The target is a SUI1 domain-containing protein from leotiomyceta: MSIENLKTHDPFAEADEDTGETKQAQNYIHIRIQQRNGRKTLTTVQGLPKKFDQKKILKVIKKKFACNGTIVSDTDMGEVIQLQGDQRKDVQHFLTDKEGLELSPKSIKVHGF

Our starting antibody Fv, with heavy chain (HC) and light chain (LC) each numbered sequentially, is: VH: QVQLQESGPGLVKPSETLSLTCTVSGFSISSYPVHWVRQAPGKGLEWLGVIPPSGNTQYNTPFTSRLTISVDTSKNQFSLKLSSVTAADTAVYYCARSDIVPLDHWGQGTLVTVSS VL: EIVLTQSPDFQSVTPKEKVTITCRASQSVDDDLHWYQQKPDQSPKLLIKHASTLQSGIPSRFSGSGSGTDFTLTINSLEAEDAATYYCQQDDDFPFTFGQGTKLEIK

Folding the sequences together gives this model.
């Protein structure tokens, strides 16, 4: 499984993403932390572009970060990646890195720093 | 060429701390998760834990109170400390690297015997 | 924790015969199931990754199949050098786990 294989082959996903800069400027990728039962920290990643295969991305993240994770569905935001622990720095780096998703840092909001 | 090599004392007394070092070359510890796996004589493989680049370790459940995995990135080394050892901790200890590819590079292993 | 159960525990096999080893996971691991060979006094060696992908440098007589919970390692024409212990391993979820091993001997 290589990083180049993280994009979907769905032609409708490509059509949805190329409507201009207005959609991109309004749709941020949100990286959040939440703490349950006072002990366990979760990191959520919300709003990834539809051109990416979320299941494949989660598999790569789990291997590289050595953490547990799952995808949950949200009726408004679609699929949300949940990761065990505080993975905010590592997720931000992976999303922006040349060896990762090469996304613009300006499209990413990291909460709770 | 990726290489990993375990080192440390071959004999440890009961109730003391087993301490091992894994020295790596051909890759940076800061870029890849590194694991410890052990094998008691004549027995199967047992995964102990992993330290990823973030430093957020994962340990196998029986070892969470006794096991510490740490890294010294300036020396390209990581270490294992297992406290309060008994004869049941006698094993060959391996370090190994992963990424998207599973444990594809292993050290040669080092036997640690727990005996008085 | 995901338990991997291999079958058989032990098999004595004549050279050039076909060998099948199975691994059953207690819950789905998708294709995150890998096979290792370990010869006496050696480190484990990765044979098959992601259920069915042959690792570089491994002879084509080895193959893997399956997904979810049921997986198979096949050696199509056993060579004397294949006498070893074989382990399945999953990295779908933590903790990582190995099967108990299958020892192959040559008759």
């Amino acid at each position: 499984m290589s990083i180049e294989n993280l994009k979907t082959h769905d032609p409708f996903a490509e059509a949805d993403e190329d409507t201009g800069e207005t959609k991109q400027a309004q749709n941020y990728i949100h990286i959040r932390i939440q703490q349950r039962n006072g002990r366990k920290t979760l990191t959520t990643v919300q709003g990834l572009p539809k051109k990416f295969d979320q299941k494949k991305i989660l598999k790569v993240i789990k291997k590289k970060f050595a953490c547990n994770g799952t995808i949950v569905s949200d009726t408004d935001m679609g699929e949300v990646i949940q990761l065990q622990g505080d993975q905010r720095k590592d997720v931000q780096h992976f999303l922006t890195d040349k060896e990762g998703l090469e996304l613009s840092p300006k499209s990413i909001k990291v909460h709770g720093f | 060429q990726v290489q990993l090599q375990e080192s440390g004392p071959g004999l440890v007394k009961p109730s003391e701390t087993l301490s091992l070092t894994c020295t790596v070359s051909g890759f940076s510890i800061s870029s890849y998760p590194v694991h410890w796996v052990r094998q008691a004589p004549g027995k199967g493989l047992e995964w102990l834990g992993v330290i990823p680049p973030s430093g957020n370790t994962q340990y196998n459940t029986p070892f969470t109170s006794r096991l510490t995995i740490s890294v010294d990135t300036s020396k390209n080394q990581f270490s294992l400390k297992l406290s309060s050892v008994t004869a049941a901790d006698t094993a060959v200890y391996y370090c190994a690297r992963s990424d998207i590819v599973p444990l594809d590079h292993w050290g040669q292993g080092t036997l640690v015997t727990v005996s008085s | 924790e995901i338990v991997l159960t291999q079958s058989p525990d032990f098999q004595s096999v004549t050279p050039k015969e076909k060998v099948t080893i199975t691994c059953r996971a207690s819950q789905s691991v998708d294709d995150d199931l890998h096979w290792y060979q370990q010869k006496p006094d050696q480190s484990p060696k990765l044979l098959i990754k992601h259920a069915s992908t042959l690792q570089s440098g491994i002879p084509s007589r080895f193959s893997g199949s399956g997904s979810g919970t049921d997986f198979t390692l096949t050696i199509n024409s056993l060579e004397a050098e294949d006498a070893a212990t074989y382990y399945c391993q999953q990295d779908d979820d933590f903790p990582f786990t190995f099967g108990q091993g299958t020892k192959l001997e040559i008759k």

Every structure and binding outcome we discuss is a computational prediction, not a measurement.

## HC 99, LC 32 and 93

The HC D99→W + LC D32→E + LC D93→S variant looks like a worse predicted binder than our starting design. Originally, HC D99 forms a salt bridge with target K64, LC D32 forms one with target K63, and LC D93 just grazes target N68. The variant cannot be placed reliably on the target. Trading a lysine's charged partner for a bulky ring may be costly, but we cannot separate the mutations. The start remains the current lead.

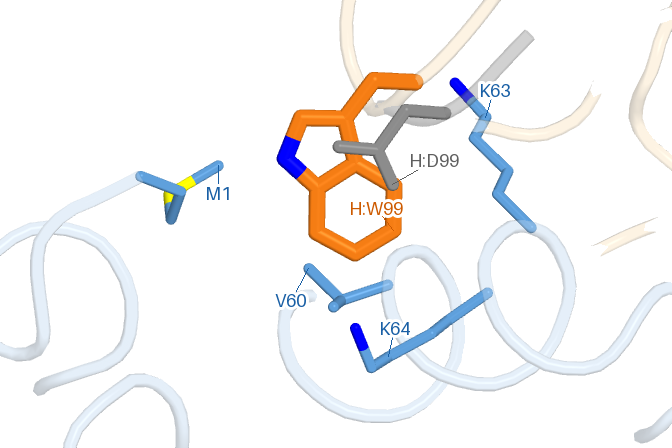
HC D99→W, with the old side chain gray, the new one orange, and target M1, V60, K63 and K64 blue. Only one of the repeated predictions is pictured each time, with dashes for its possible hydrogen bonds; a bond that most other predictions lack is treated as absent in the text.

## HC 52 and 54, LC 31

HC P52→L + HC S54→D + LC D31→E appears to impair predicted binding severely. In the current lead, HC P52 rests against target F65 and A66, HC S54 hydrogen-bonds to target D90, and LC D31 pairs with target K59. We get no trustworthy picture of the new contacts. An aspartate beside target D90 could be repelled, though that is only one possible cause.

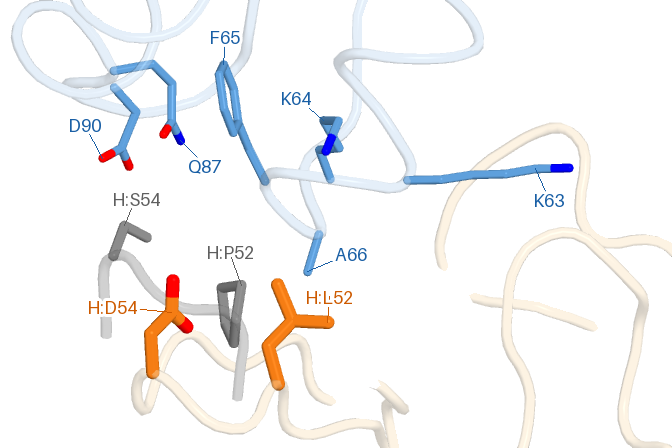
HC P52→L + HC S54→D, near target F65, A66, Q87 and D90.

## HC 50, LC 91 and 94

For binding, HC V50→W + LC D91→Q + LC F94→Y is predicted to be highly detrimental. Beforehand, HC V50 touches target A66, LC D91 makes a salt bridge to target K63, and LC F94 lies along the target's A66–N68 loop. Every replacement is larger, so crowding is plausible, but the modelled complex is too uncertain to tell us.

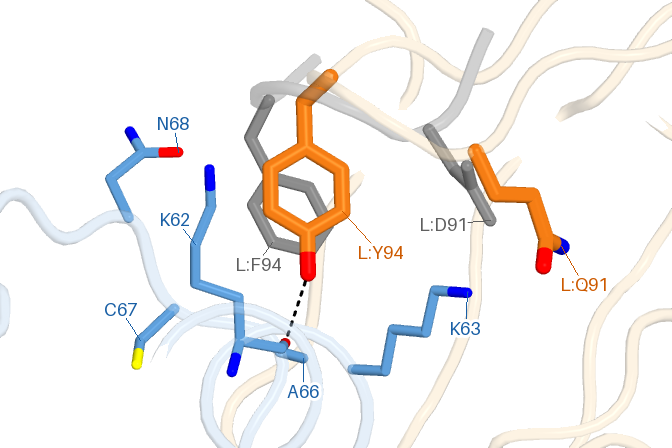
LC F94→Y + LC D91→Q, with target K62, K63 and A66–N68.

## HC 54, LC 92 and 93

Now HC S54→T + LC D92→S + LC D93→Y against the target: essentially no predicted effect. HC T54 trades the hydrogen bond to target D90 for packing against target F65 and D90, while HC N56 picks up a bond to that aspartate. LC 92 still bonds to target K62 through its backbone, which needs no particular side chain, and LC 93 still only brushes target N68. We keep the current lead.

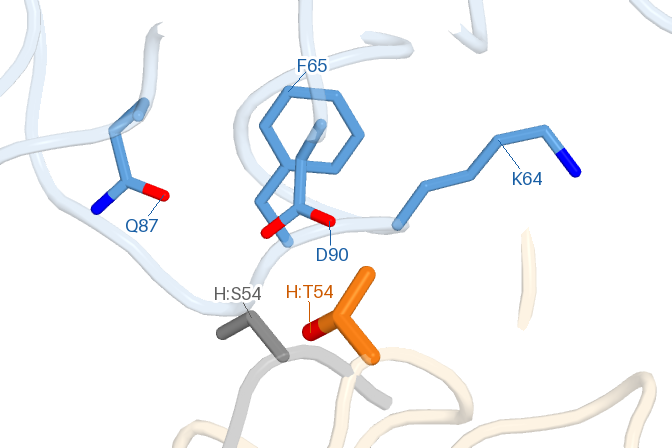
HC S54→T, among target K64, F65, Q87 and D90.

## HC 52

Should we make HC P52→T, recognition of the target is expected to improve. Threonine keeps proline's packing against target F65 and A66. Nearby in CDR-H2, HC N56 gains hydrogen bonds to target Q87 and the backbone of target F65, although some contacts elsewhere drop away, including LC D31's salt bridge. Perhaps a small residue without proline's constraint lets the loop settle more comfortably. This variant becomes the current lead.

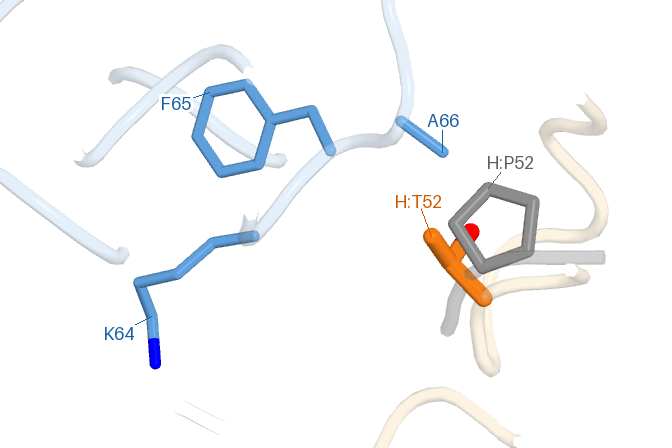
HC P52→T, beside target K64, F65 and A66.

## LC 30

The LC D30→N variant looks, in the prediction, like a far worse binder than the current lead. This CDR-L1 aspartate forms a salt bridge with target K59, and with asparagine there, no dependable binding arrangement emerges. The side chains are nearly the same shape, so we can infer that the negative charge is what matters.

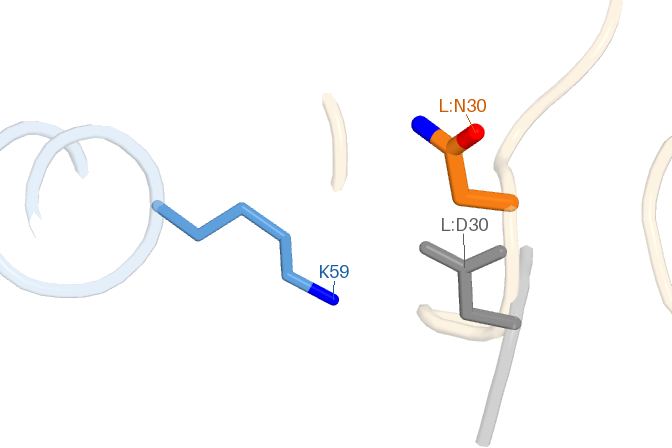
LC D30→N, with target K59.

## HC 56

HC N56→Q appears to impair modelled binding. Glutamine preserves the hydrogen bonds to target Q87 and the target F65 backbone, and adds one to target D90. But asparagine's packing against target F65 and A66 disappears, as does HC Q58's bond to target N68. The longer side chain may fit less snugly, so we stay with asparagine.

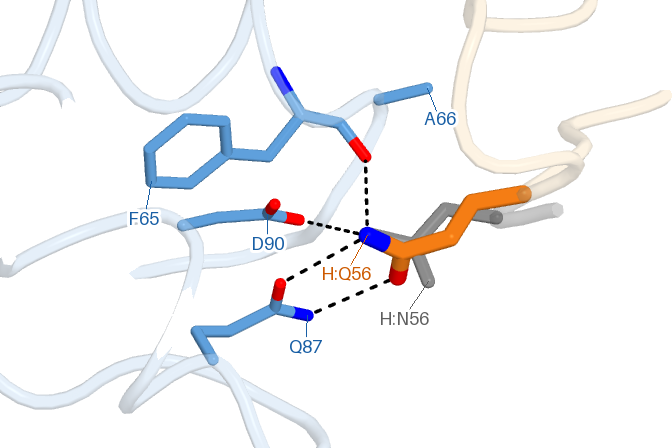
HC N56→Q, facing target F65, A66, Q87 and D90.

## LC 93

For predicted binding, LC D93→N is beneficial. In the current lead, this CDR-L3 aspartate has a salt bridge to target K62, whereas asparagine merely skims target N68. Notice the neighbours, though. LC D31 regains its bridge to target K59 as LC D92 gives one up, LC D92 recovers its backbone bond to target K62, and HC N56 reaches target D90. That rearrangement may outweigh the losses. We carry the mutation forward.

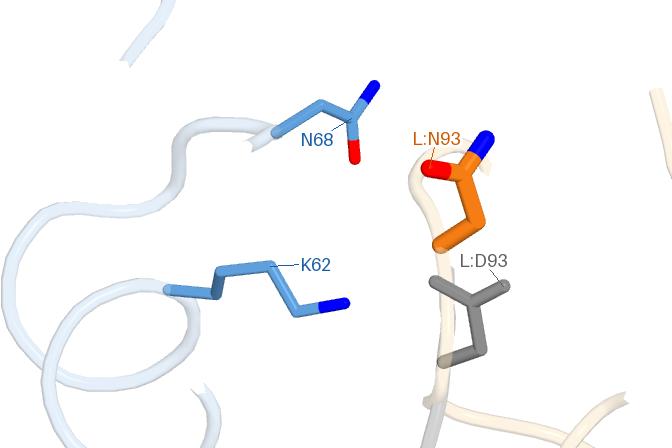
LC D93→N, with target K62 and N68.

## HC 58, LC 32 and 94

Next, HC Q58→V + LC D32→Y + LC F94→Y against the target: strongly unfavorable, as computed. HC V58 still touches target A66 but cannot hydrogen-bond to its backbone. LC Y32 leans on target K59 and K63 where aspartate made salt bridges, and LC D31 loses its bridge too. LC Y94 keeps phenylalanine's contacts. The missing polar interactions are the natural suspects, although no mutation is isolated here.

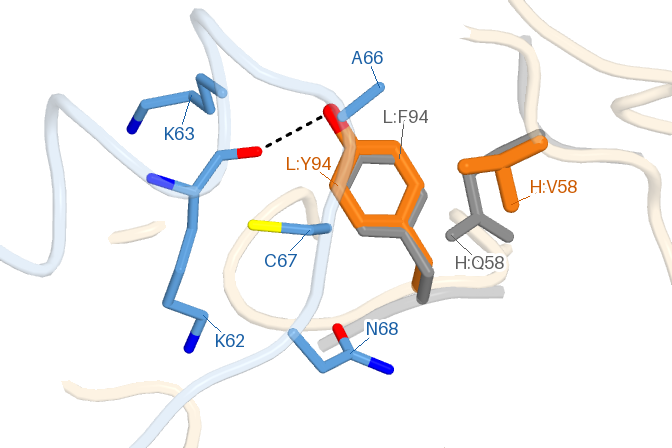
LC F94→Y + HC Q58→V, around target K62, K63 and A66–N68.

## HC 31 and 58, LC 96

Should we introduce HC S31→K + HC Q58→N + LC F96→Y, recognition is predicted to improve. HC 31 makes no lasting contact with the target before or after. HC N58 does what glutamine did, touching target A66 and bonding to its backbone. LC 96 goes from no stable contact to a faint one with target K63. These contacts don't explain the gain, and the mutations enter the current lead as a group.

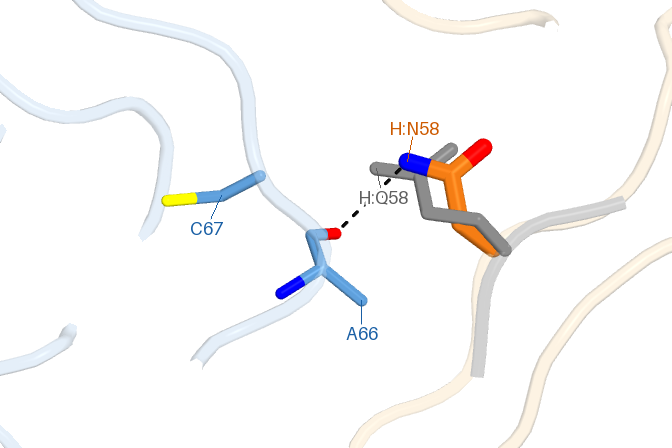
HC Q58→N, next to target A66 and C67.

## Tryptophan at LC 94

The LC F94→W variant looks like neither a better nor a worse predicted binder than the current lead. Tryptophan keeps the packing along target A66–N68 and the backbone bond to target N68. It also touches target K63 and hydrogen-bonds to the backbone of target K62 and C67. Those extras bring no evident reward, so phenylalanine, which we keep, may already supply what is needed.

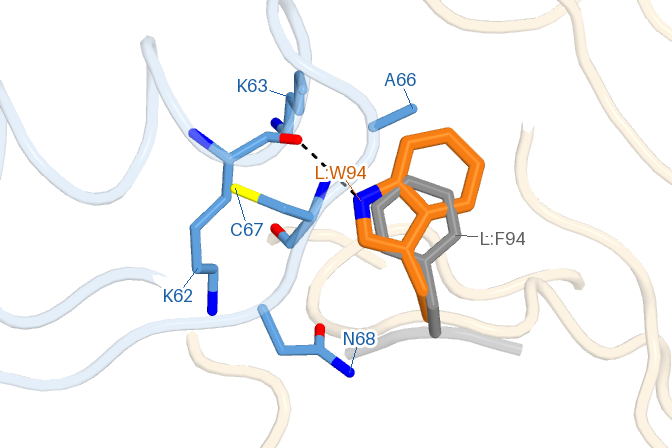
LC F94→W, alongside target K62, K63 and A66–N68.

## HC 100

HC I100→L appears to leave computed binding about where it is. In CDR-H3, isoleucine sits against target V60, and leucine does the same while also reaching target M1. Either hydrophobic shape seems adequate, and isoleucine stays.

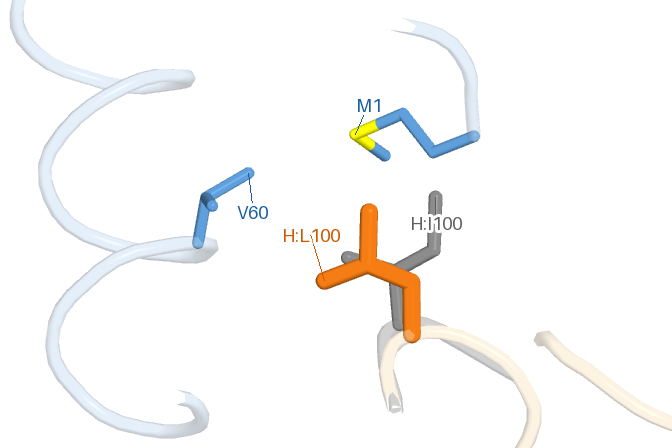
HC I100→L, with target M1 and V60.

## LC 52

For binding, LC S52→T is predicted to be neutral. Neither residue at this CDR-L2 position holds a contact with the target, so a conservative swap presumably has little to act on. The current lead stands.

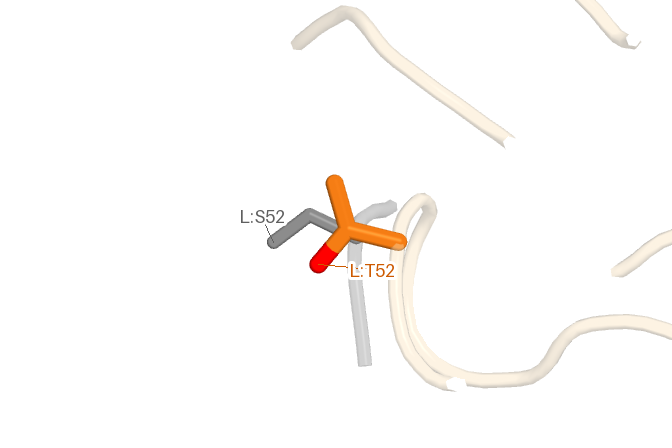
LC S52→T, with no target residue near enough to show.

## HC 54

HC S54→N against the target: no appreciable predicted effect. Serine's hydrogen bond to target D90 gives way to glancing contacts with target K64 and D90, and LC D32 loses its bridge to target K63. As with threonine earlier, the serine's bond looks dispensable, but we have no gain to carry forward.

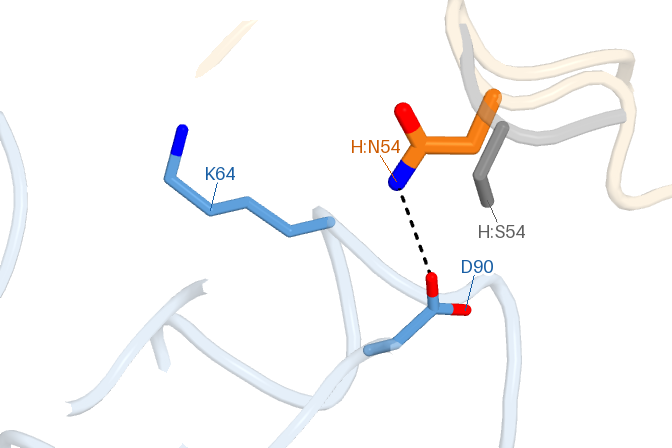
HC S54→N, near target K64 and D90.

## LC 91

Should we make LC D91→Y, recognition is expected to continue much as before. The salt bridge to target K63 is replaced by packing and a backbone hydrogen bond to that same lysine, while LC D32 loses its bridge to target K59. Remember that lysine has a long hydrocarbon stem, and a ring lying against it may make up for the lost charge pair. We retain aspartate.

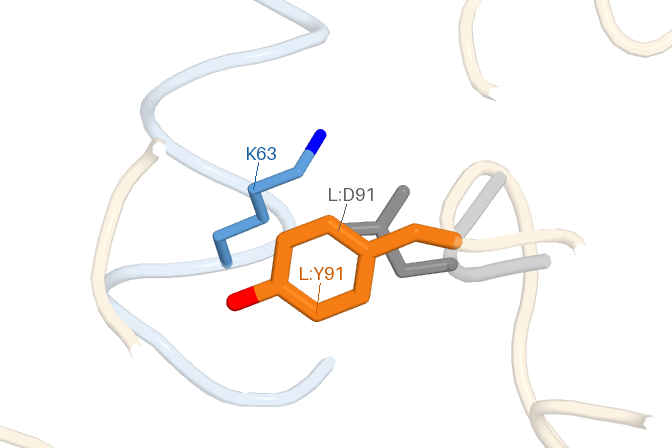
LC D91→Y, beside target K63.

## Asparagine at LC 94

The LC F94→N variant looks like a much weaker predicted binder than the current lead. The backbone bond to target N68 survives, but the packing across target A66–N68 is gone. HC T52 also loses touch with target A66, and HC N56 loses its bond to the target F65 backbone. This suggests that the ring both covers the loop and helps seat the heavy chain.

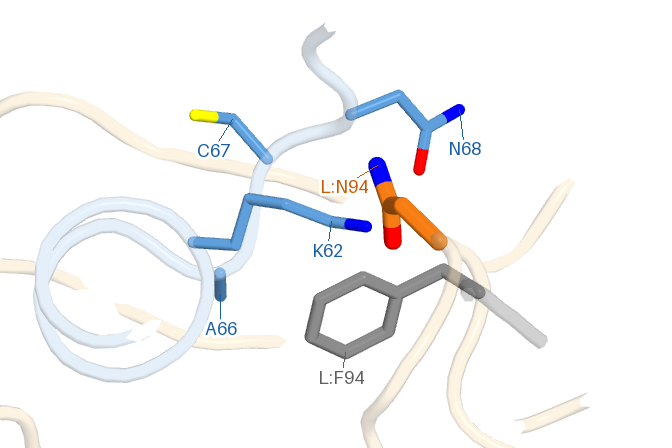
LC F94→N, with target K62 and A66–N68.

## Histidine at LC 94

LC F94→H appears to have no real effect on modelled binding. Histidine retains the packing against target A66 and C67 and the backbone bond to target N68. It stops packing against that asparagine, but adds hydrogen bonds to it and to the target C67 backbone. So even a polar ring seems to serve. Phenylalanine remains in place.

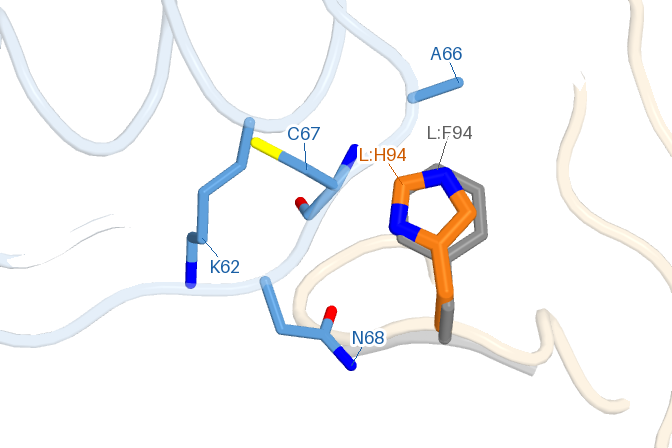
LC F94→H, near target K62 and A66–N68.

## Leucine at LC 93

For predicted binding, LC N93→L is neutral. Leucine settles against target N68, which asparagine hardly reaches. The added contact seems to matter little, and we keep asparagine.

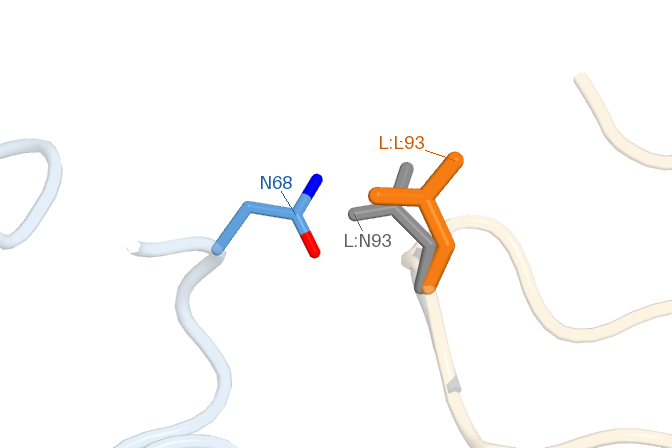
LC N93→L, next to target N68.

## The resulting design and what the target favors

Our best design overall carries HC S31→K + HC P52→T + HC Q58→N + LC D93→N + LC F96→Y. It is predicted to bind far better than the start, and its interface is modelled with confidence.

Here is its sequence: VH: QVQLQESGPGLVKPSETLSLTCTVSGFSISKYPVHWVRQAPGKGLEWLGVITPSGNTNYNTPFTSRLTISVDTSKNQFSLKLSSVTAADTAVYYCARSDIVPLDHWGQGTLVTVSS VL: EIVLTQSPDFQSVTPKEKVTITCRASQSVDDDLHWYQQKPDQSPKLLIKHASTLQSGIPSRFSGSGSGTDFTLTINSLEAEDAATYYCQQDDNFPYTFGQGTKLEIK

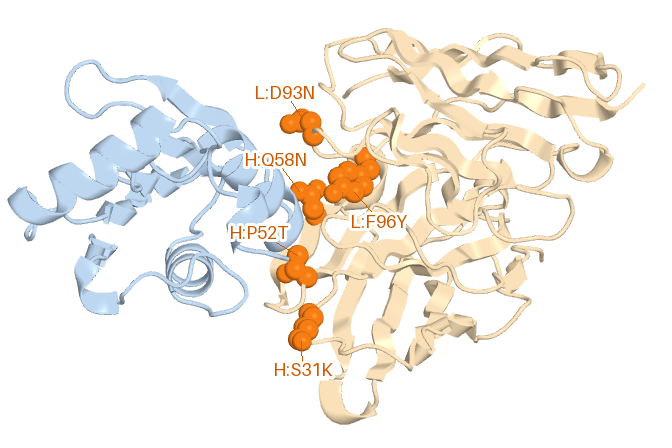
The whole final complex, with the target pale blue, the binder pale orange, and side chains that differ from the start as orange spheres.

So what do the predictions favor? First, acidic side chains at LC 30, 31 and 32, facing the target's helical K55, K59 and K63. The evidence is cleanest for LC D30. Negative charge isn't needed everywhere: LC 93 does better with asparagine or leucine than with aspartate, and LC 91 accepts tyrosine.

Second, they favor an aromatic ring at LC 94, against the target's A66–N68 loop. Phenylalanine, tryptophan and histidine fare alike. Tyrosine appears only in unfavorable combinations, so its own effect is unresolved.

Third, they favor compact polar residues in CDR-H2: threonine at HC 52 against target F65 and A66, asparagine at HC 56 bonding to target F65, Q87 and D90, and probably an amide at HC 58 for the target A66 backbone. Over in CDR-H3, isoleucine or leucine at HC 100 covers target V60.

They argue against neutralizing LC 30, removing the ring at LC 94 or lengthening HC 56. More tentatively, since these come from combined mutations, they warn us off tryptophan at HC 50 or 99, tyrosine at LC 32, and an acid at HC 54 facing target D90.